Nanobody mutations against a Roadblock/LC7 domain protein

The target was a Roadblock/LC7 domain protein from Boseongicola, with the sequence: MDVTKALDQFRADVEGCDLAAFADLNTSMILCVSASTRHAQEELDALTETAAAVLDGAISEGAQSLIGGEKAQTAITMTPVDVRVYLRASPAKSEALICLCSPDADMAKIVARGSATLASIMAEG

Starting nanobody (both chains numbered sequentially): QVQLQESGGGLVQPGGSLRLSCAASGRTNSFVSMGWFRQAPGKGREFVASIIVFKGSTDYTDSVKGRFTISRDNAKNTMYLQMNNLKPEDTATYYCARSSEIRPRLRPEDVAHWGQGTQVTVSS

Predicted complex (target, then binder):
């Protein structure tokens, strides 16, 4: 499986996603990225740091403590100018999919297709 | 945007050892698989070793199994090839490679980014 092509197909399937990135939360590193526009390395690094913070950081740990559950699988941030979706591969894994999408994007479709894409990447090799 | 630079090549006697390093600079992309290829004069680039970054799975061409070890620093953009018990047939230009392809044995056409190459010469 070519991960860049898998991310390209994901973005084509869900429409309205400018960027999809496969990342490692433990190292805060982008492993592969697909985007329709150029993004500065500082932007990509910030997205990955945010993904680690929302999925593994103090916010996630606090919620896990209060409700007695697993680490966050999905985090979504919304502004008038974009929607960002952060998906963890599984509770035991540090790999994640980061999506930067238009505010009009279909979030349910992003989560469903993104989770499937991430599962396909994780199943290979 | 990604530049790969090999180091650690040189002249060594048969039975000797070398450690190749591959440093990356620039943007982080095409990073899910990393590997080493080699090219002797008049031949195509031959697969030597690979690692799938997020799984840690490795593969080697048969002629180097048990002698060569691919590794990476967990958090760094640096990959290594430890070459032990070197033989004259290991003489070649060694290239590091990065790919977005998830497969144990990379092919040259799977490679998205090549390094500049470092010469390894094994002779008495």
């Amino acid at each position: 499986m070519d991960v860049t092509k898998a991310l390209d197909q994901f973005r084509a399937d869900v429409e309205g996603c400018d960027l999809a990135a496969f990342a490692d939360l433990n190292t805060s590193m982008i492993l592969c990225v697909s985007a329709s526009t150029r993004h500065a390395q500082e932007e990509l690094d910030a997205l990955t740091e945010t993904a680690a913070a929302v999925l593994d950081g103090a916010i996630s740990e606090g919620a896990q403590s209060l409700i007695g559950g697993e680490k966050a699988q999905t985090a979504i941030t919304m502004t008038p100018v974009d929607v960002r979706v952060y998906l963890r591969a599984s509770p035991a894994k540090s790999e994640a999919l980061i999506c930067l999408c238009s505010p009009d994007a279909d979030m349910a479709k992003i989560v469903a297709r993104g989770s499937a894409t991430l599962a396909s990447i994780m199943a290979e090799g | 945007q990604v530049q790969l630079q090999e180091s650690g090549g040189g002249l060594v006697q048969p039975g000797g050892s070398l450690r190749l390093s591959c440093a990356a600079s620039g943007r982080t992309n095409s990073f899910v698989s990393m590997g080493w290829f080699r090219q002797a004069p008049g031949k195509g680039r031959e697969f030597v070793a690979s690692i799938i970054v997020f799984k840690g799975s490795t593969d080697y061409t048969d002629s180097v199994k048990g002698r060569f070890t691919i590794s990476r620093d967990n958090a760094k953009n640096t990959m290594y090839l430890q070459m032990n018990n070197l033989k004259p047939e290991d003489t070649a230009t060694y290239y590091c490679a990065r790919s977005s392809e998830i497969r144990p044995r990379l092919r040259p056409e799977d490679v998205a980014h090549w390094g500049q190459g470092t010469q390894v010469t094994v002779s008495s």

All structures here were computer models of target and binder together, and all binding outcomes were predictions from them, not measurements.

Round 1 introduced Thr28Ile and Lys55Pro into the binder, and the predicted interaction suffered badly. In CDR1, Thr28 had made a backbone hydrogen bond to target Gln41; in CDR2, Lys55 had bonded to the backbone of target Met122 and Glu124. Proline cannot donate such bonds, but the variant had no reliable pose to check this against. The starting design remained the parent sequence.

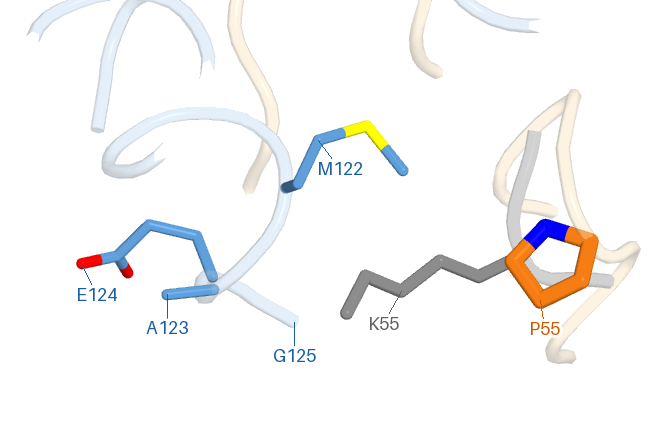
Lys55Pro overlaid on the parent pose near target Met122, Glu124 and Gly125, with the old side chain gray, the new one orange and target residues blue. These views use one predicted model apiece and draw its polar contacts as dashes; the description keeps to bonds found in a majority of the models.

In round 2, Thr28Gln, Ser30Leu and Val32Ala pushed predicted binding sharply downward and were dropped. Binder Val32 had rested against target Val3, Phe22 and Leu31, a hydrophobic patch that alanine would cover less fully. With no settled complex, the cause stayed open.

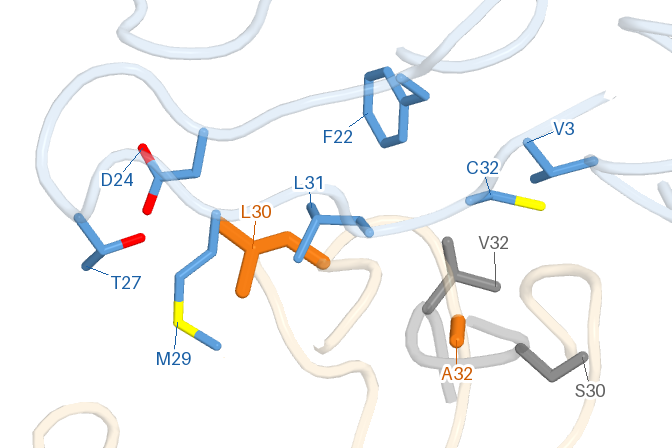
Ser30Leu and Val32Ala overlaid on the parent pose near target Val3, Phe22, Met29 and Leu31.

Round 3 paired Thr28Gln with Asn29Asp, and the variant's predicted grip was tighter than before. Gln28 kept the backbone bond to target Gln41 and also lay against that residue, plausibly thanks to its longer side chain. Asp29 met target Val33, where asparagine had made no lasting contact. Both mutations entered the parent sequence.

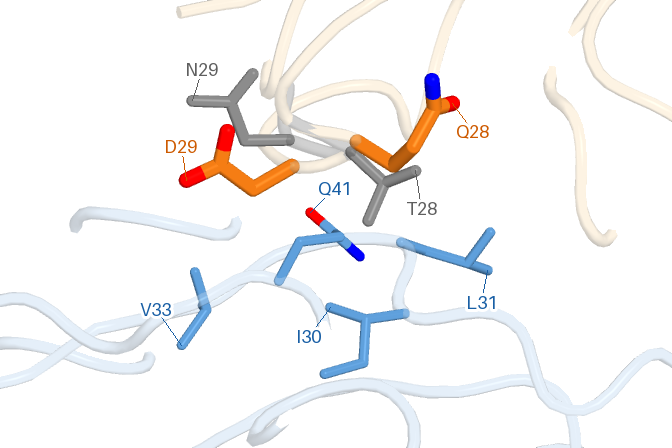
Thr28Gln and Asn29Asp with target Ile30, Leu31, Val33 and Gln41.

Round 4 combined Phe31Gly, Val32Ala and Ala112Ser, flagged as likely tighter than the parent sequence. Binder Gly31 gave up the ring's contacts with target Met29 and Leu31 but kept the backbone bond to Leu31. Ala32 retained only target Val3, and position 112 stayed off the interface. Meanwhile binder Arg27 traded its bond to the backbone of target His39 for bonds to that of Thr27 and Ser28, and binder Gln28 reached target Leu44. Less bulk may have let CDR1 settle more closely. All three mutations were carried forward.

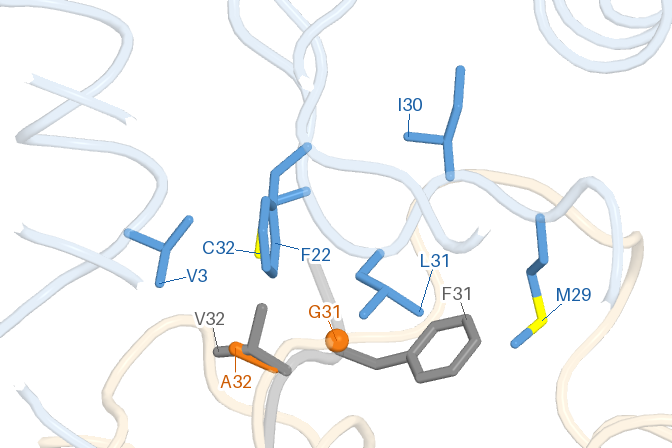
Phe31Gly and Val32Ala with target Val3, Phe22, Met29 and Leu31.

Round 5 compared Gln28Glu and Phe54Leu with the parent sequence; the computed outcome was strongly negative for binding. Binder Glu28 lost target Leu44 and only grazed Ile30 and Gln41. Phe54 had filled a site formed by target Phe22, Leu31, Glu95 and Met122; the smaller leucine lost Met122 and picked up Asp24, a poor partner for a hydrocarbon. Binder Arg27 also lost its bonds to target Thr27 and Ser28. Neither mutation was kept.

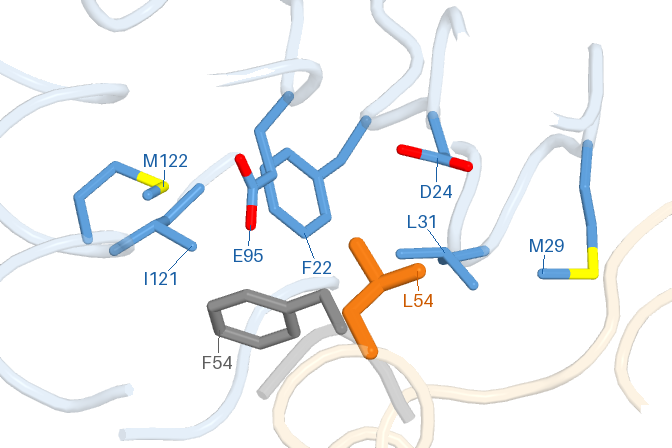
Phe54Leu with target Phe22, Asp24, Leu31, Glu95 and Met122.

Round 6 placed Ser100Arg and Glu101Arg in CDR3, and the modeled interaction suffered heavily, leaving no dependable pose. Ser100 had hydrogen-bonded to target Asp2 and the backbone of Val3, and Glu101 to the backbone of target Met1 and Asp2. Positive charge might seem to suit Asp2, but two long arginines may have disrupted this close fit. The pair was discarded.

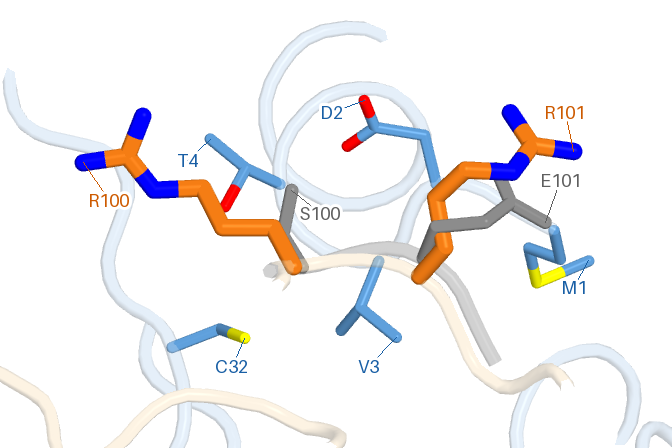
Ser100Arg and Glu101Arg with target Met1, Asp2, Val3 and Thr4.

In round 7, Phe54Arg, Lys55Ser and Ser100Leu drove predicted binding far downward and were set aside. The model could not place the variant with confidence. Arginine would bring charge into the largely hydrophobic site of binder Phe54, and leucine lacks the hydroxyl that binder Ser100 could offer target Asp2.

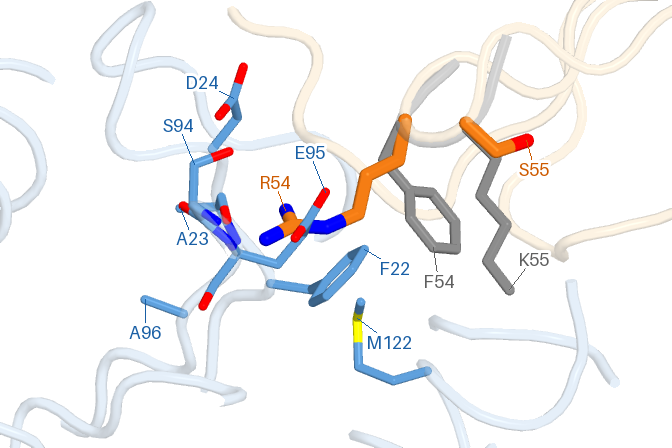
Phe54Arg and Lys55Ser overlaid on the parent pose near target Phe22, Asp24, Glu95 and Met122.

Round 8 tried Ser30Arg, Phe54Gly and Ser100Arg; the predicted grip was much looser, and the parent sequence stood. Binder Ser30 had paired backbone to backbone with target Ile30 and Leu31, on a strand. Glycine at 54 would leave the ring's site empty, though the uncertain pose prevented assigning blame.

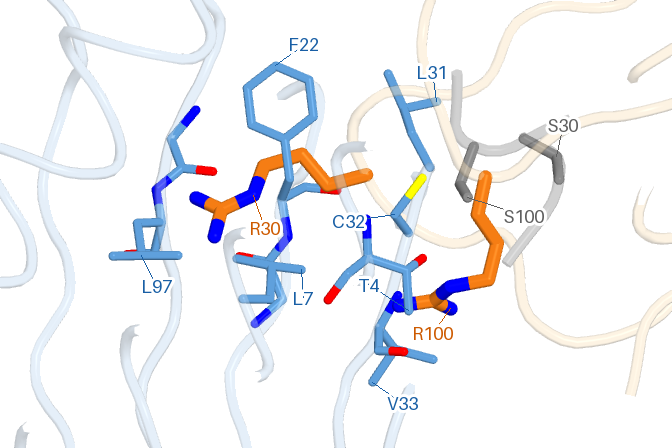
Ser30Arg and Ser100Arg overlaid on the parent pose near target Thr4, Phe22, Leu31 and Val33.

Round 9, Gln28Tyr with Lys55Val, was flagged as far looser in prediction and dropped. No credible complex emerged. A rigid ring may not have fitted where binder Gln28 lay against target Gln41 and Leu44. Valine could not replace the bond from binder Lys55 to target Met122, though that bond's importance was unclear.

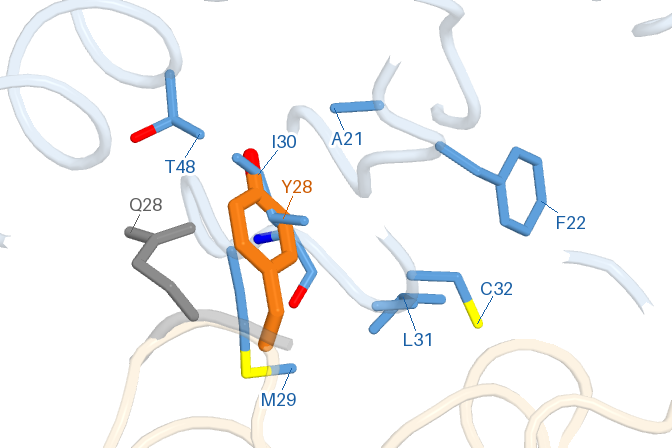
Gln28Tyr overlaid on the parent pose near target Met29, Ile30, Leu31 and Thr48.

For Phe54Trp, Ser100Gly and Ile102Phe in round 10, the computed outcome was strongly negative, and none was retained. Binder Ile102 had touched target Val3 and Glu124 while bonding to the backbone of Met1. Larger rings at 54 and 102 may have crowded their sites, and glycine removed the hydroxyl at 100, but the pose was too uncertain to tell.

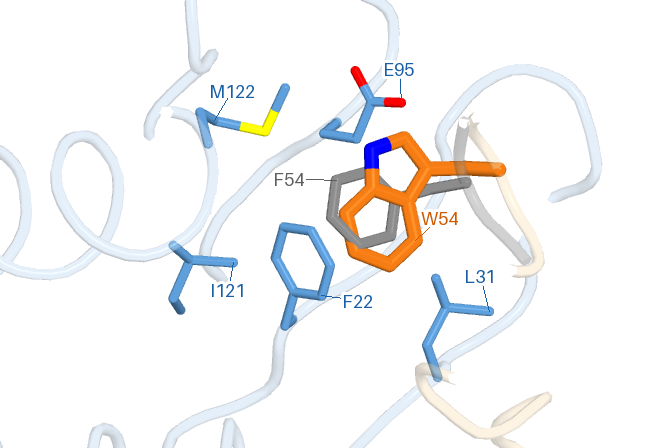
Phe54Trp overlaid on the parent pose near target Phe22, Leu31, Glu95 and Met122.

With Ser30Arg, Gly31Ala and Phe54Trp in round 11, the predicted interaction suffered greatly, and the variant was discarded without a trustworthy pose. All three mutations added bulk around target Leu31, possibly disturbing the backbone pairing of binder residues 30 and 31.

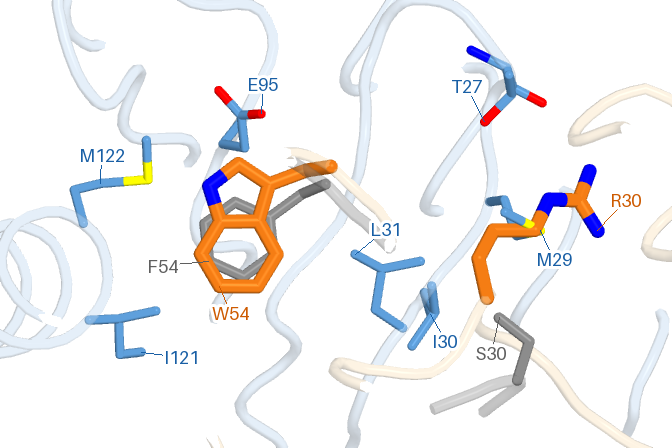
Ser30Arg and Phe54Trp overlaid on the parent pose near target Met29, Leu31, Glu95 and Met122.

In round 12, Asp29Ser, Lys55Gly and Arg98Lys sent predicted binding steeply downward and were not adopted. Binder Asp29 had touched target Val33 and bonded to the backbone of Ile30, Lys55 had lain against target Gly125, and Arg98 had only brushed target Leu31 and Cys32. Shorter side chains may have lost these contacts, but no firm pose confirmed it.

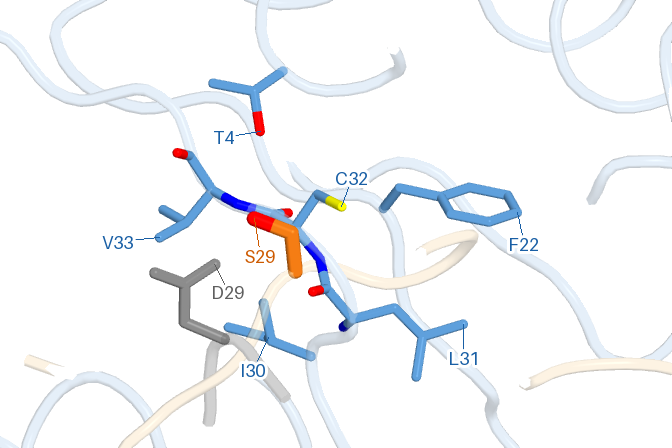
Asp29Ser overlaid on the parent pose near target Ile30, Leu31, Cys32 and Val33.

Round 13 brought Gly31Asp, Ala32Gln and Phe54Tyr; the modeled grip was far looser, and the parent sequence was unchanged. The binder found no convincing placement. Each mutation added a polar group beside target Val3, Phe22 or Leu31, where shedding water without gaining a bonding partner would probably be costly.

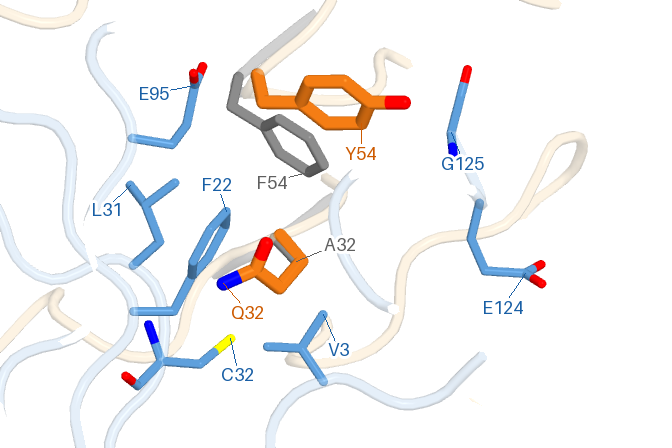
Ala32Gln and Phe54Tyr overlaid on the parent pose near target Val3, Phe22, Leu31 and Glu95.

Round 14, Lys55Val with Glu101Lys, was flagged as much looser in the model and dropped. Lysine at 101 removed the like-charge pairing with target Asp2, but it also cannot accept backbone hydrogen bonds as glutamate can. The pose was unresolved, so the two mutations could not be told apart.

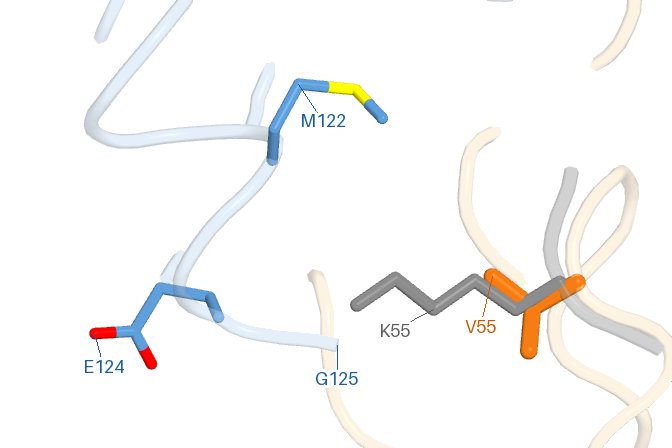
Lys55Val overlaid on the parent pose near target Met122, Glu124 and Gly125.

Round 15 set Ser30Leu, Lys55Thr and Pro104Arg against the parent sequence; the computed outcome was positive for binding. Binder Leu30 kept both backbone bonds and added contact with target Met29, a suitable hydrophobic partner. Thr55 lost the bond to target Met122, suggesting that it was dispensable, and stayed against Gly125. Position 104 made no persistent contact before or after. Binder Arg27 gained a backbone bond to target Ile30, and binder Phe54 reached target Gly125. All three mutations were kept, with none individually credited.

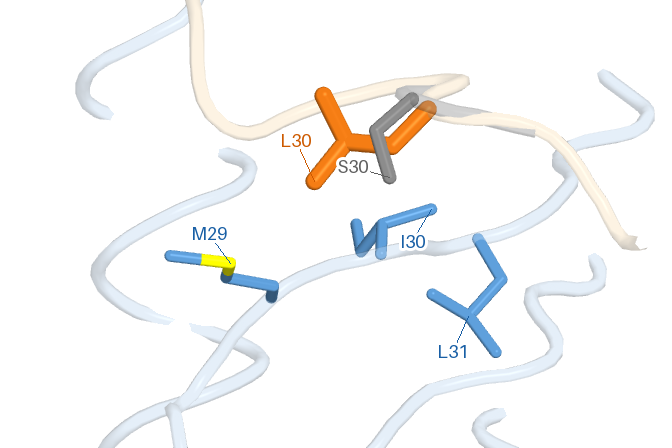
Ser30Leu with target Met29, Ile30 and Leu31.

Under Gln28Ala, Leu30Arg and Glu101Lys in round 16, the predicted interaction suffered severely. Binder Ala28 made a backbone bond to target Gln41 but lost the close fit against Gln41 and Leu44. Arg30 preserved the strand pairing while placing a charged residue against target Met29 and Leu31. Lys101 touched target Asp2 but lost the backbone bonds to it and Met1. Binder Arg27 also lost its bonds to target Thr27, Ser28 and Ile30. The variant was discarded.

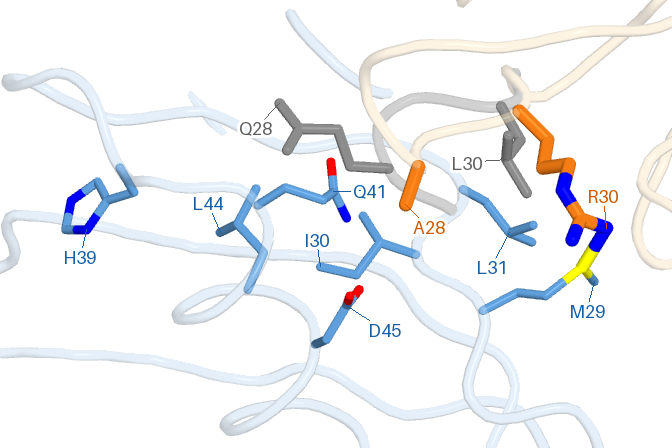
Gln28Ala and Leu30Arg with target Met29, Leu31, Gln41 and Leu44.

In round 17, Ser57Ala, Ser100Asn and Glu101Arg pushed predicted binding far downward and were dropped. Binder residue 57 lost a faint touch on target Gly125. Asn100 kept the backbone bond to target Val3 and met Thr4, but lost the bond to Asp2. Arg101 touched target Met1 without glutamate's hydrogen bonds. Binder Arg27 lost the same bonds as in round 16, and new contacts from binder Asp29 to target Ile30, Cys32 and Val33 apparently did not compensate.

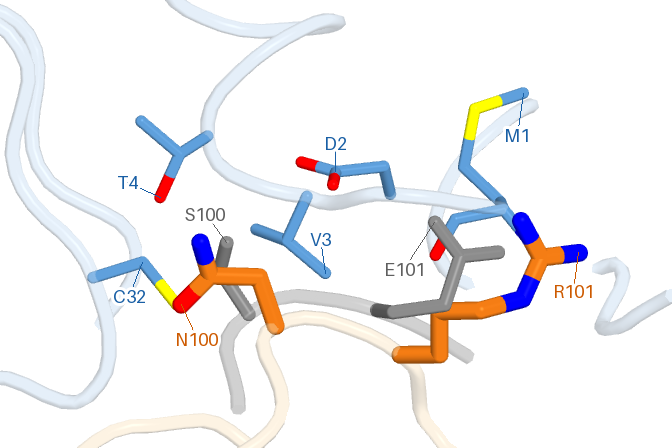
Ser100Asn and Glu101Arg with target Met1, Asp2, Val3 and Thr4.

Round 18 tested Gln28Ile, Leu30Arg and Gly31Phe; the predicted grip was much looser, and none was kept. The binder adopted a different pose. Ile28 left the interface, Arg30 bonded to the backbone of target Ile121 and Gly125, and Phe31 moved against target Phe22, Glu95, Ile121, Met122 and Gly125, the site binder Phe54 had held. The starting design had accommodated Phe31, so its bulk alone did not explain the shift.

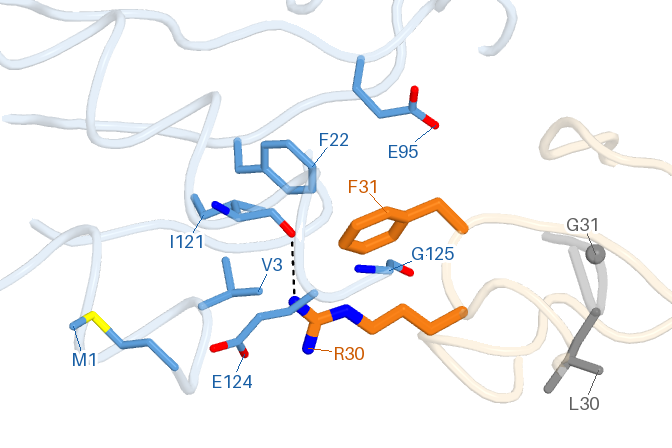
Leu30Arg and Gly31Phe, with the parent binder overlaid on the new pose, near target Phe22, Glu95, Ile121 and Gly125.

The best design came from round 15 and was predicted to bind far better than the start, with a confidently modeled interface. It carried Thr28Gln, Asn29Asp, Ser30Leu, Phe31Gly, Val32Ala, Lys55Thr, Pro104Arg and Ala112Ser. These included all three mutations that had failed together in round 2, so their value evidently depended on the surrounding sequence.

Final sequence: QVQLQESGGGLVQPGGSLRLSCAASGRQDLGASMGWFRQAPGKGREFVASIIVFTGSTDYTDSVKGRFTISRDNAKNTMYLQMNNLKPEDTATYYCARSSEIRRRLRPEDVSHWGQGTQVTVSS

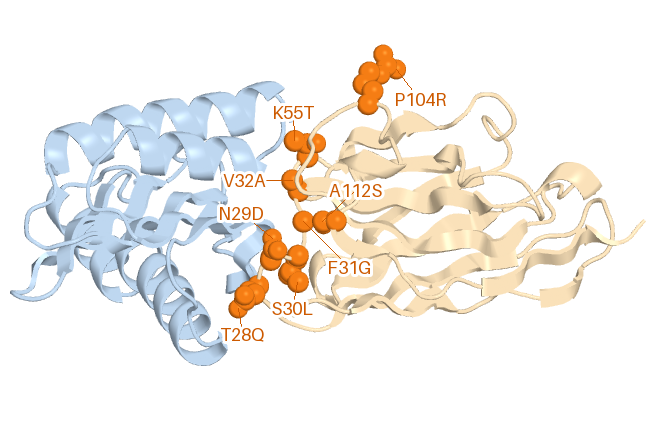
The whole final complex, with the target pale blue, the binder pale orange and side chains that differ from the start as orange spheres.

Because mutations always came in groups, preferences at single positions remained inferences. The predictions favored a CDR1 whose backbone paired with target Ile30 and Leu31. Binder Arg27 supported it with hydrogen bonds to target Thr27 and Ser28 and a salt bridge to Asp45. The favored side chains were a neutral glutamine at 28 against target Gln41 and Leu44, aspartate at 29 beside target Val33, hydrophobic leucine at 30 against target Met29, and very small residues at 31 and 32.

In CDR2, the predictions favored phenylalanine at 54, among target Phe22, Leu31, Glu95, Ile121, Met122 and Gly125; every variant replacing it fared far worse, whether the substitute was smaller, larger or more polar. Position 55 accepted lysine or threonine beside target Gly125. In CDR3, they favored a small hydrogen-bonding serine at 100, an acceptor such as glutamate at 101 and isoleucine at 102, together holding target Met1 to Val3. They argued against arginine at 30, added bulk or polarity at 31 and 32, and trading the hydrogen bonds at 100 and 101 for positive charge near target Asp2.